# Mutations in a minibinder against the growth inhibitor PemK

The target is the bacterial growth inhibitor PemK.

Target sequence: MPIFEQGDIVRVPFPYTDRDTRQRRPALVVSKGAIGENAALLWVVMITSAENRPWPGDVRIPDHLKAGLPAPSVVRPVKIATVEAKHVDAVGKVSREVLDEVLRQTNSVIGLITL

Starting binder sequence: SWRERIIQVLLRLALEIEREMQKRVQKRLQELRRQERQQGKGKGGRKSEAEAWQLYEMMDEIEESLDPPEMSILRLLKRIIAELMA

Predicted complex (target, then binder):
């Protein structure tokens, strides 16, 4: 099982009909590695197109190709989720600068005041 | 330890709540896709990259429009878990 770290970009499953149960979307790991019993879980925030309207807290990824993404992208901290590490695929990484901004926004979303 | 056991219970609870919320989001998406098939728009052909990214945004918008009470609960659970892990 691969080891994931904060700032890794992964693809995660999201629920659809049974014909689309394998649909995946990009997300950014925001937990400090895997969490929970047997290191089985990750916290991720979803990634979506930068070409849609911005939502509060969206963080743009400069140079999406270097990050491993095929299209201009933003990280969306209001869409935080818990996923099983064994079900995600590695894609790439963001820079430290992007990660730090996402962590600030994520802490704000869940109500942590840690600056 | 007791702290680790509490964290595990809260993580499991969060997973179950998220699954229930996602079922409602998925049901709304299925309804929209069924309507498209009935109108004869057809989803024949390959899914393009742009169509995949549009789907991610549609899922986020559906979830937001439902405004599920689970979102506030899930954020609170993650806050508590983060404090316990600190």
């Amino acid at each position: 099982m691969p080891i994931f770290e904060q700032g890794d970009i992964v693809r995660v499953p999201f629920p659809y009909t049974d014909r689309d149960t394998r649909q995946r979307r990009p997300a950014l790991v925001v937990s400090k590695g895997a969490i929970g019993e047997n290191a089985a879980l990750l916290w991720v925030v979803m990634i979506t197109s930068a070409e849609n309207r911005p939502w509060p807290g969206d963080v743009r990824i400069p140079d999406h190709l270097k990050a491993g993404l095929p299209a201009p992208s933003v990280v969306r901290p209001v869409k935080i989720a818990t996923v099983e590490a064994k079900h995600v695929d590695a894609v790439g990484k963001v820079s430290r600068e992007v990660l730090d901004e996402v962590l600030r926004q994520t802490n704000s979303v869940i109500g942590l005041i840690t600056l | 330890s007791w702290r680790e056991r509490i964290i595990q219970v809260l993580l499991r609870l969060a997973l179950e709540i998220e699954r229930e919320m996602q079922k409602r989001v998925q049901k709304r998406l299925q309804e929209l896709r069924r309507q498209e098939r009935q109108q004869g728009k057809g989803k024949g052909g390959r899914k393009s990259e742009a169509e995949a990214w549009q789907l991610y945004e549609m899922m986020d918008e559906i979830e937001e429009s439902l405004d599920p009470p689970e979102m506030s609960i899930l954020r609170l659970l993650k806050r508590i878990i983060a404090e316990l892990m600190a």

All structures and binding effects described here are computational predictions, not measurements.

## Tyrosine 56 to arginine

Binder Tyr56, in helix 2, rests against target Phe14, Arg25 and Pro26 and hydrogen-bonds to the Arg24 backbone. With arginine here, the design ranks lower than the starting binder, which remains the running best. Arginine keeps the hydrogen bond but loses Phe14 and Pro26, suggesting that this patch prefers an aromatic ring to a flexible, charged chain.

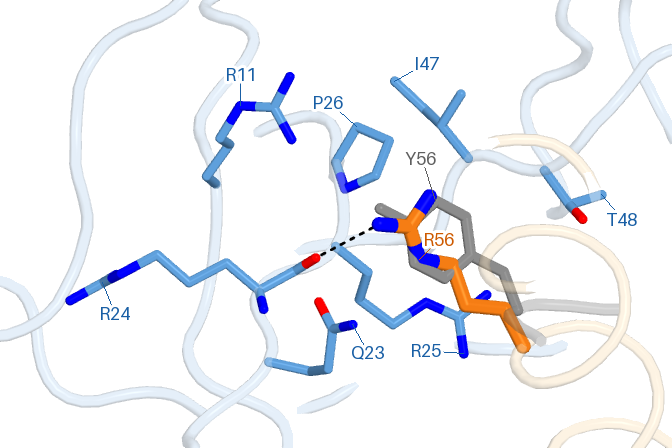
Tyrosine 56 (old side chain, gray) to arginine (new, orange), with target residues including Arg24, Arg25 and Pro26 in blue. Each close-up shows one of several predicted models, with close polar atoms joined by dashes; the discussion ignores those that don't recur across predictions.

## Leucine 11 to methionine and glutamate 18 to histidine

In binder helix 1, Leu11 touches target Leu41, while Glu18 meets target Ala81 and hydrogen-bonds to the Thr82 backbone. The double mutant ranks far lower than the running best. It cannot be placed reliably on the target, so contacts cannot explain the drop or assign it to either mutation.

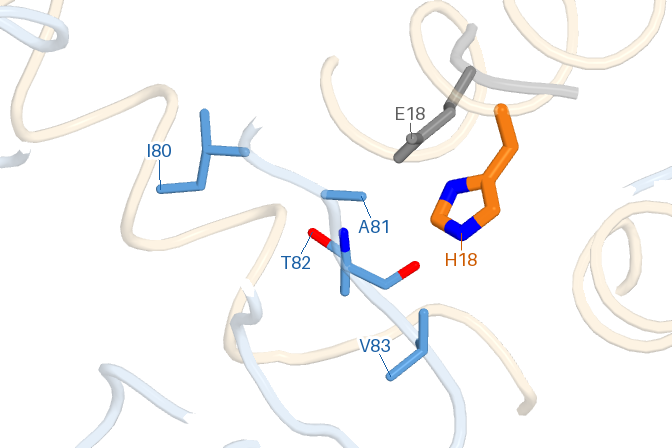
Glutamate 18 to histidine, laid onto the earlier design's pose beside target Ile80, Ala81, Thr82 and Val83.

## Glutamate 57 to threonine and glutamate 64 to phenylalanine

Both glutamates lie in binder helix 2. Glu57 forms a salt bridge with target Arg76 and hydrogen bonds with Thr48 and Asn52; Glu64 pairs with target Lys79 and lies against Trp55.

Replacing both gives a design that ranks far lower. Thr57 retains only target Asn52, and Phe64 leans on target Arg53 and Trp55. Lost charge pairing on this basic surface is a plausible cause, although the two mutations are not separated.

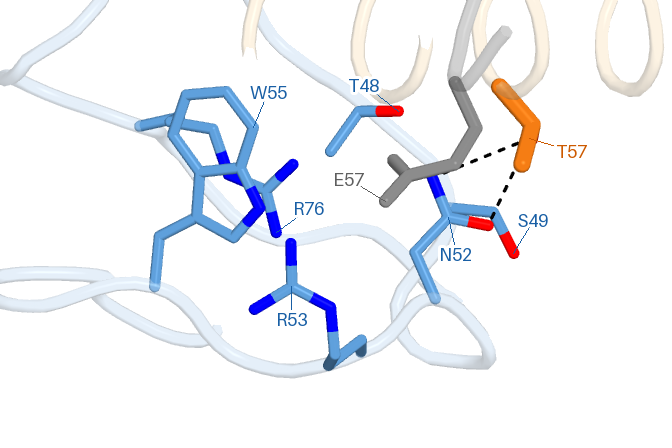
Glutamate 57 to threonine, near target Thr48, Asn52 and Arg76.

## Lysine 23 to glutamate

Binder Lys23, in helix 1, has no lasting contact with the target. Reversing its charge leaves the rank about the same, and the mutation is not kept. Glutamate finds no steady partner either, which probably explains the indifference.

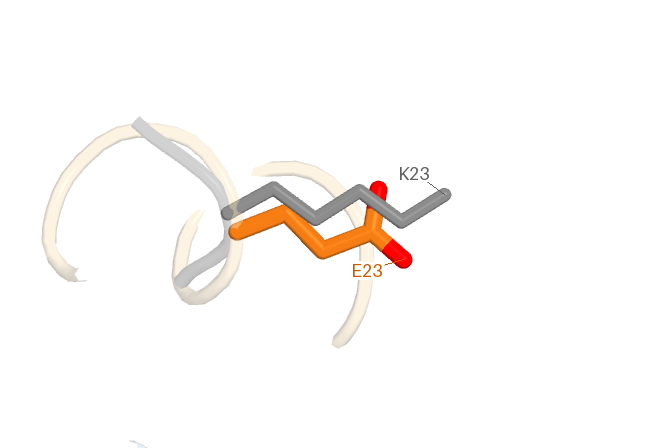
Lysine 23 to glutamate, with no target residue close enough to draw.

## Glutamine 22 to methionine and lysine 78 to arginine

Gln22, in binder helix 1, touches target Pro15. Lys78, in binder helix 3, lies across target Trp43, Ile80, Ala81 and Ile110. This design ranks higher and becomes the running best, carrying both mutations forward.

Met22 now rests on target Tyr16 and Thr17, and Arg78 stays against Trp43 and Ile80. Binder Glu18 also gains packing and further hydrogen bonding with target Thr82. Methionine may suit the aromatic surface better than a polar amide, while arginine preserves a long stalk for packing, but neither can be credited alone.

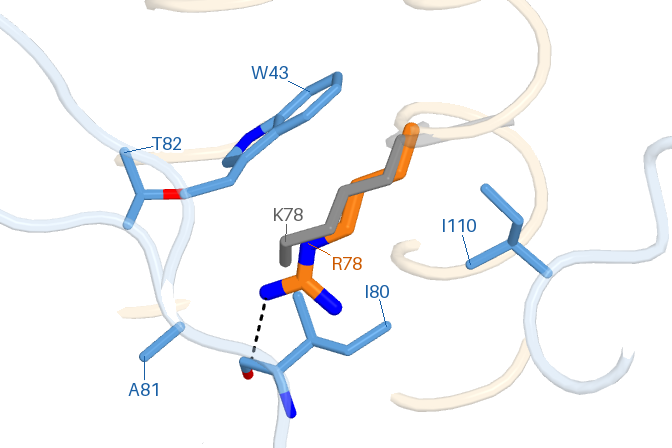
Lysine 78 to arginine, beside target Trp43, Ile80 and Ile110.

## Tryptophan 53 to glutamate and alanine 82 to tyrosine

Binder Trp53, in helix 2, nestles among target Pro26, Ile47, Thr48, Ser49, Pro70 and Ala71. Binder Ala82, in helix 3, touches target Trp43. Together the mutations rank far lower than the running best.

Glu53 hydrogen-bonds to target Thr48, Asn52 and the Ser49 backbone, and Tyr82 reaches target Trp43 and Leu112. The new polar bonds probably fail to replace the broad packing of the indole ring, though the bulkier residue at 82 may also contribute.

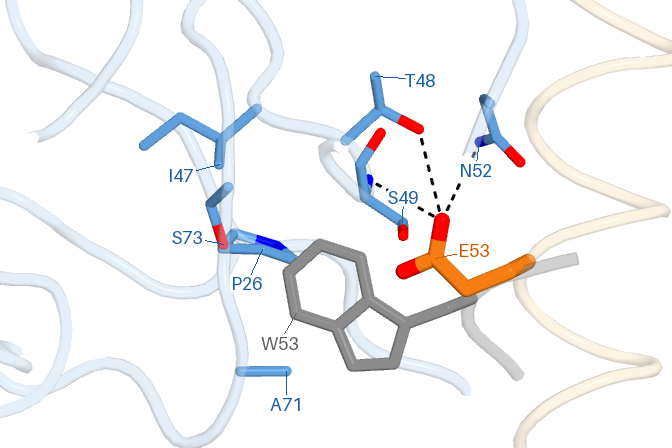
Tryptophan 53 to glutamate, among target Pro26, Ile47, Thr48, Ser49 and Asn52.

## Alanine 14 to leucine

Ala14, in binder helix 1, makes no consistent contact with the target. Leucine ranks higher and joins Met22 and Arg78 in the new running best. The longer side chain reaches target Trp43, which binder helix 3 already touches. Added hydrophobic cover on this ring likely outweighs the contacts lost elsewhere, including a hydrogen bond from binder Glu18 to target Tyr16.

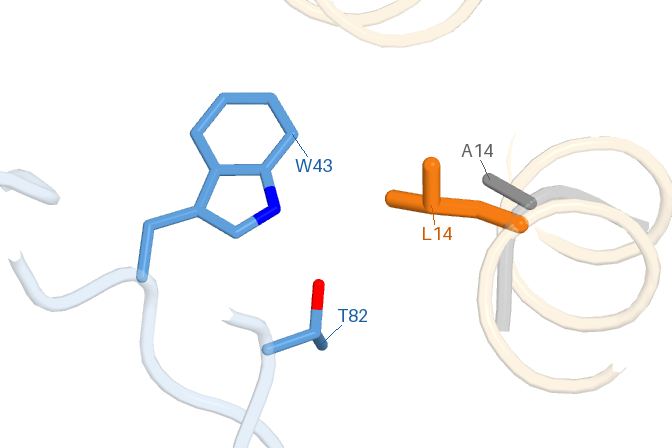
Alanine 14 to leucine, beside target Trp43 and Thr82.

## Lysine 23 to glutamate and methionine 59 to isoleucine

Binder Lys23 has no steady target partner, whereas Met59, in helix 2, lies against target Phe14 and Pro15. The pair of mutations ranks lower. Glu23 remains unengaged, and Ile59 keeps Phe14 but loses Pro15. Because the mutation at 23 made little difference alone, the shorter, branched isoleucine is the likelier cause.

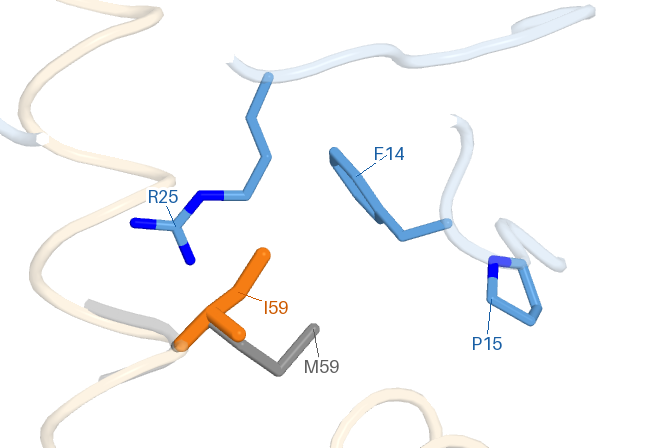
Methionine 59 to isoleucine, near target Phe14, Pro15 and Arg25.

## Glycine 42 to valine and methionine 59 to isoleucine

Gly42 sits in a binder loop without stable target contacts, and binder Met59 again starts on target Phe14 and Pro15. Against the running best, this combination ranks far lower.

Val42 gains no partner, Ile59 again loses Pro15, and binder Leu55 and Tyr56 both lose target Phe14. Poorer packing around that ring may explain the larger drop, but the contacts do not show what part valine plays.

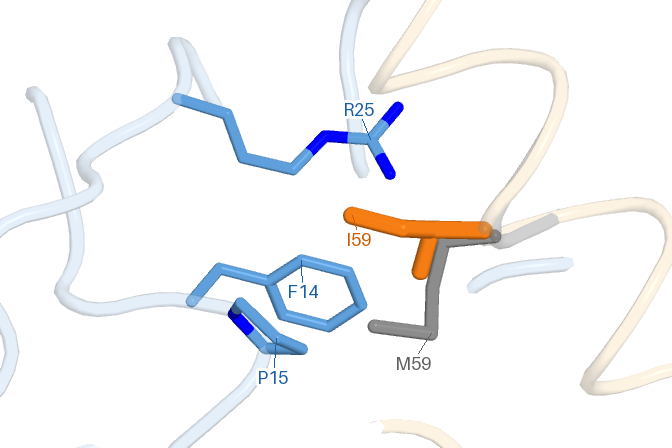
Methionine 59 to isoleucine in the design carrying Val42, with target Phe14, Pro15 and Arg25.

## Tyrosine 56 to phenylalanine

In the running best, Tyr56 contacts target Phe14, Arg24, Arg25 and Pro26 and hydrogen-bonds to the Arg24 backbone. Removing its hydroxyl leaves the rank essentially unchanged, so tyrosine stays. Phe56 gives up Arg24 but holds the remaining packing. Since arginine kept the hydrogen bond and still ranked lower, the ring appears to matter more than the bond.

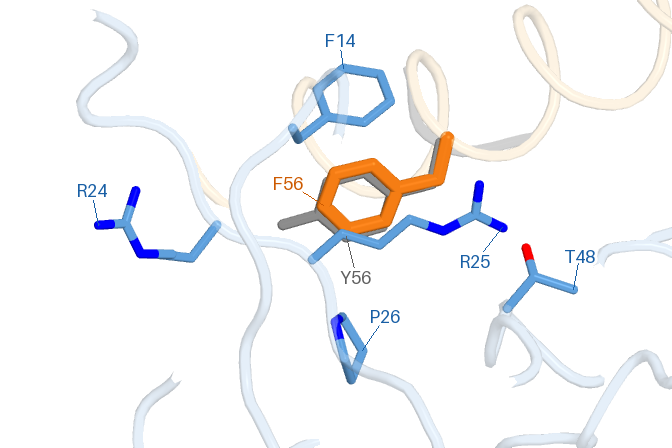
Tyrosine 56 to phenylalanine, beside target Phe14, Arg24, Arg25 and Pro26.

## Glycine 42 to valine and glutamate 63 to glutamine

Binder loop residue Gly42 has no regular target contact, while Glu63, in helix 2, forms a salt bridge with target Lys79. The resulting design ranks lower. Val42 stays unengaged, and Gln63 only grazes Lys79. Loss of the charge pair is the most direct explanation, although a contribution from valine is not excluded.

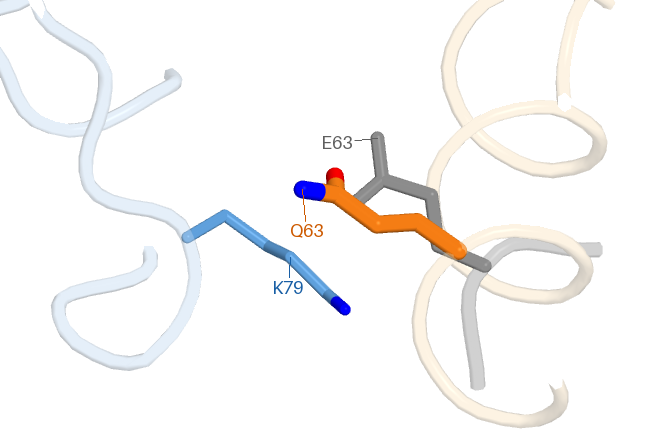
Glutamate 63 to glutamine, next to target Lys79.

## Leucine 55 to aspartate

Leu55, in binder helix 2, touches target Phe14. The aspartate design ranks about level with the running best and is not adopted. Asp55 still meets Phe14 despite its charge, suggesting that this contact does not depend on a hydrophobic side chain.

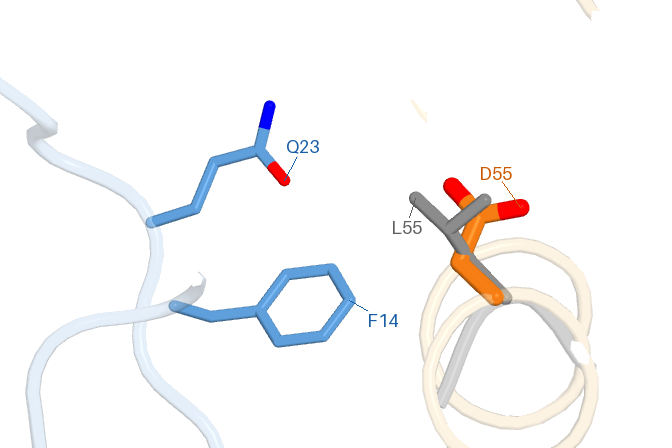
Leucine 55 to aspartate, near target Phe14 and Gln23.

## Lysine 23 to glutamate and glycine 42 to valine

Neither binder Lys23 nor Gly42 steadily engages the target. Mutating both brings no clear change in rank, and neither mutation is kept. The new residues also lack lasting contacts. Their tolerance here points to Ile59 and Gln63 as the main liabilities in the earlier pairings, though effects need not simply add.

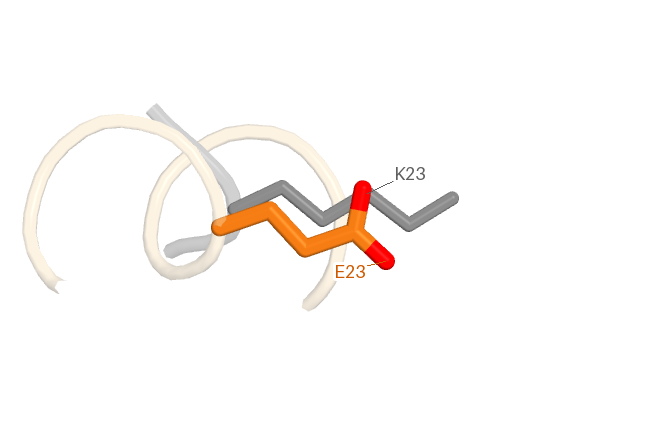
Lysine 23 to glutamate in the design carrying Val42, with no target residue near enough to show.

## Glutamine 8 to asparagine

Binder Gln8, in helix 1, lies against target Glu37 and hydrogen-bonds to its backbone. With asparagine the rank is much the same, and glutamine is retained. Asn8 makes the same contacts, so the shorter amide apparently has enough reach.

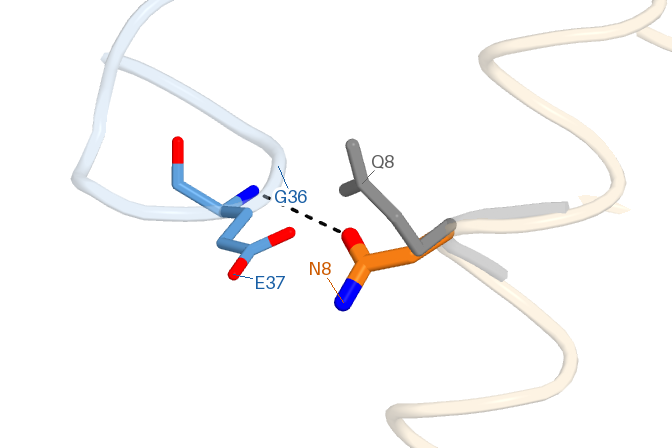
Glutamine 8 to asparagine, beside target Gly36 and Glu37.

## Glutamate 64 to glutamine

Glu64, in binder helix 2, rests on target Trp55 and forms a salt bridge with Lys79. The design ranks about even with the running best, which stands. Gln64 keeps Trp55 and hydrogen-bonds to Lys79, so charge seems dispensable here. The earlier drop with Thr57 and Phe64 therefore more likely reflects the loss of Glu57, the introduction of phenylalanine, or both.

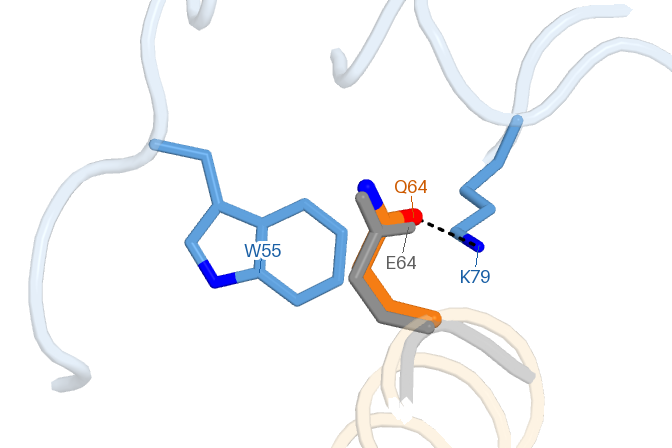
Glutamate 64 to glutamine, with target Trp55 and Lys79.

## Arginine 78 to valine

Binder Arg78, in helix 3, stretches along target Trp43, Ile80 and Ile110 and hydrogen-bonds to the Ile80 backbone. Valine ranks lower and is not carried forward. It reaches only Trp43, and binder Leu14 loses its own contact with that ring. Lysine and arginine both span more of this surface, suggesting that hydrophobicity cannot make up for lost length.

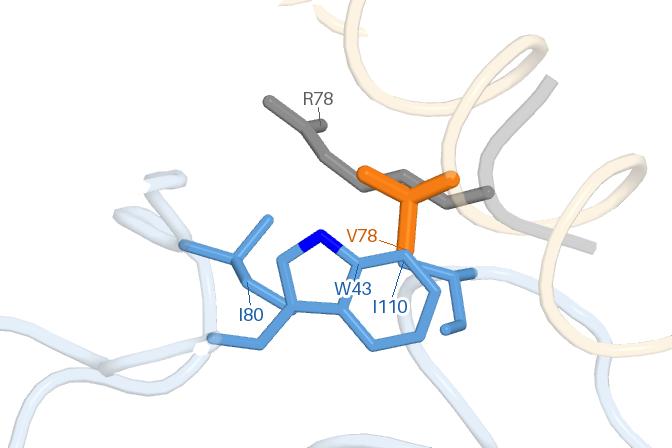
Arginine 78 to valine, near target Trp43, Ile80 and Ile110.

## Tryptophan 53 to serine and glutamate 63 to glutamine

In binder helix 2, Trp53 fits against target Pro26, Ile47, Thr48, Ser49, Pro70 and Ser73, and Glu63 pairs with target Lys79. This design ranks lower than the running best.

Ser53 offers only a hydrogen bond to target Asn52, while Gln63 just brushes target Tyr16 and Lys79. Both the lost ring packing and the lost salt bridge may contribute, in line with earlier designs at these positions.

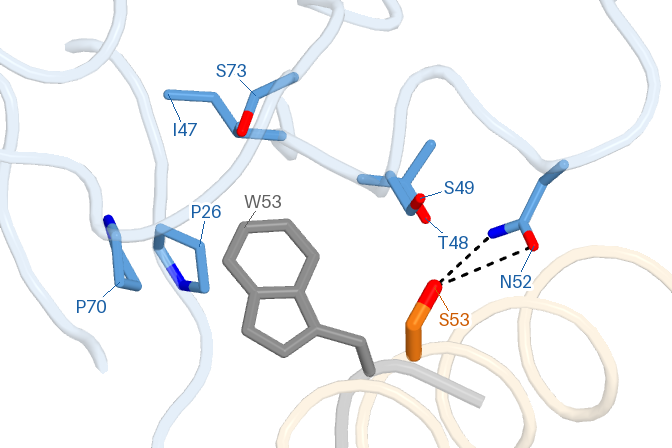
Tryptophan 53 to serine, among target Pro26, Ile47, Asn52 and Pro70.

## The resulting design

The best design overall carries alanine 14 to leucine, glutamine 22 to methionine and lysine 78 to arginine. It ranks higher than the starting binder, and its interface is predicted with confidence.

Final binder sequence: SWRERIIQVLLRLLLEIEREMMKRVQKRLQELRRQERQQGKGKGGRKSEAEAWQLYEMMDEIEESLDPPEMSILRLLRRIIAELMA

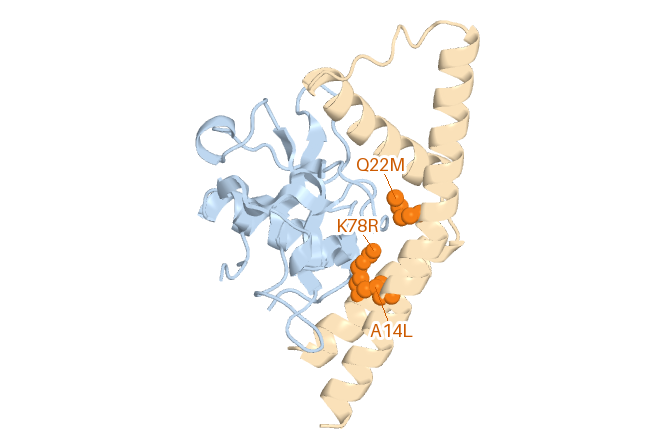
The final complex, with the target in pale blue, the binder in pale orange and the side chains that differ from the start as orange spheres.

## What the predictions favor against PemK

Along binder helix 2, the predictions favor large side chains for packing: tryptophan at 53 against target Pro26, Ile47 and Pro70, an aromatic ring at 56 against Phe14 and Pro26, and methionine at 59 against Phe14 and Pro15. They also favor glutamates at binder positions 57 and 63, facing target Arg76 and Lys79. The evidence for 53, 57, 59 and 63 comes only from paired mutations. Binder Asp60 and Glu61 form further modelled salt bridges but are untested.

Helices 1 and 3 meet at target Trp43, where the predictions favor leucine at binder position 14 and a long side chain such as arginine at 78. Methionine at 22, beside target Tyr16 and Thr17, is favored in combination with Arg78. Binder positions 8, 55 and 64 tolerate asparagine, aspartate and glutamine, respectively, and the mutations at 23 and 42 offer no predicted gain.

The predictions argue against trading the aromatic rings for polar or charged side chains, placing short branched residues at 59 or 78, removing the negative charge at 57 or 63, and replacing binder Leu11 and Glu18 together with methionine and histidine.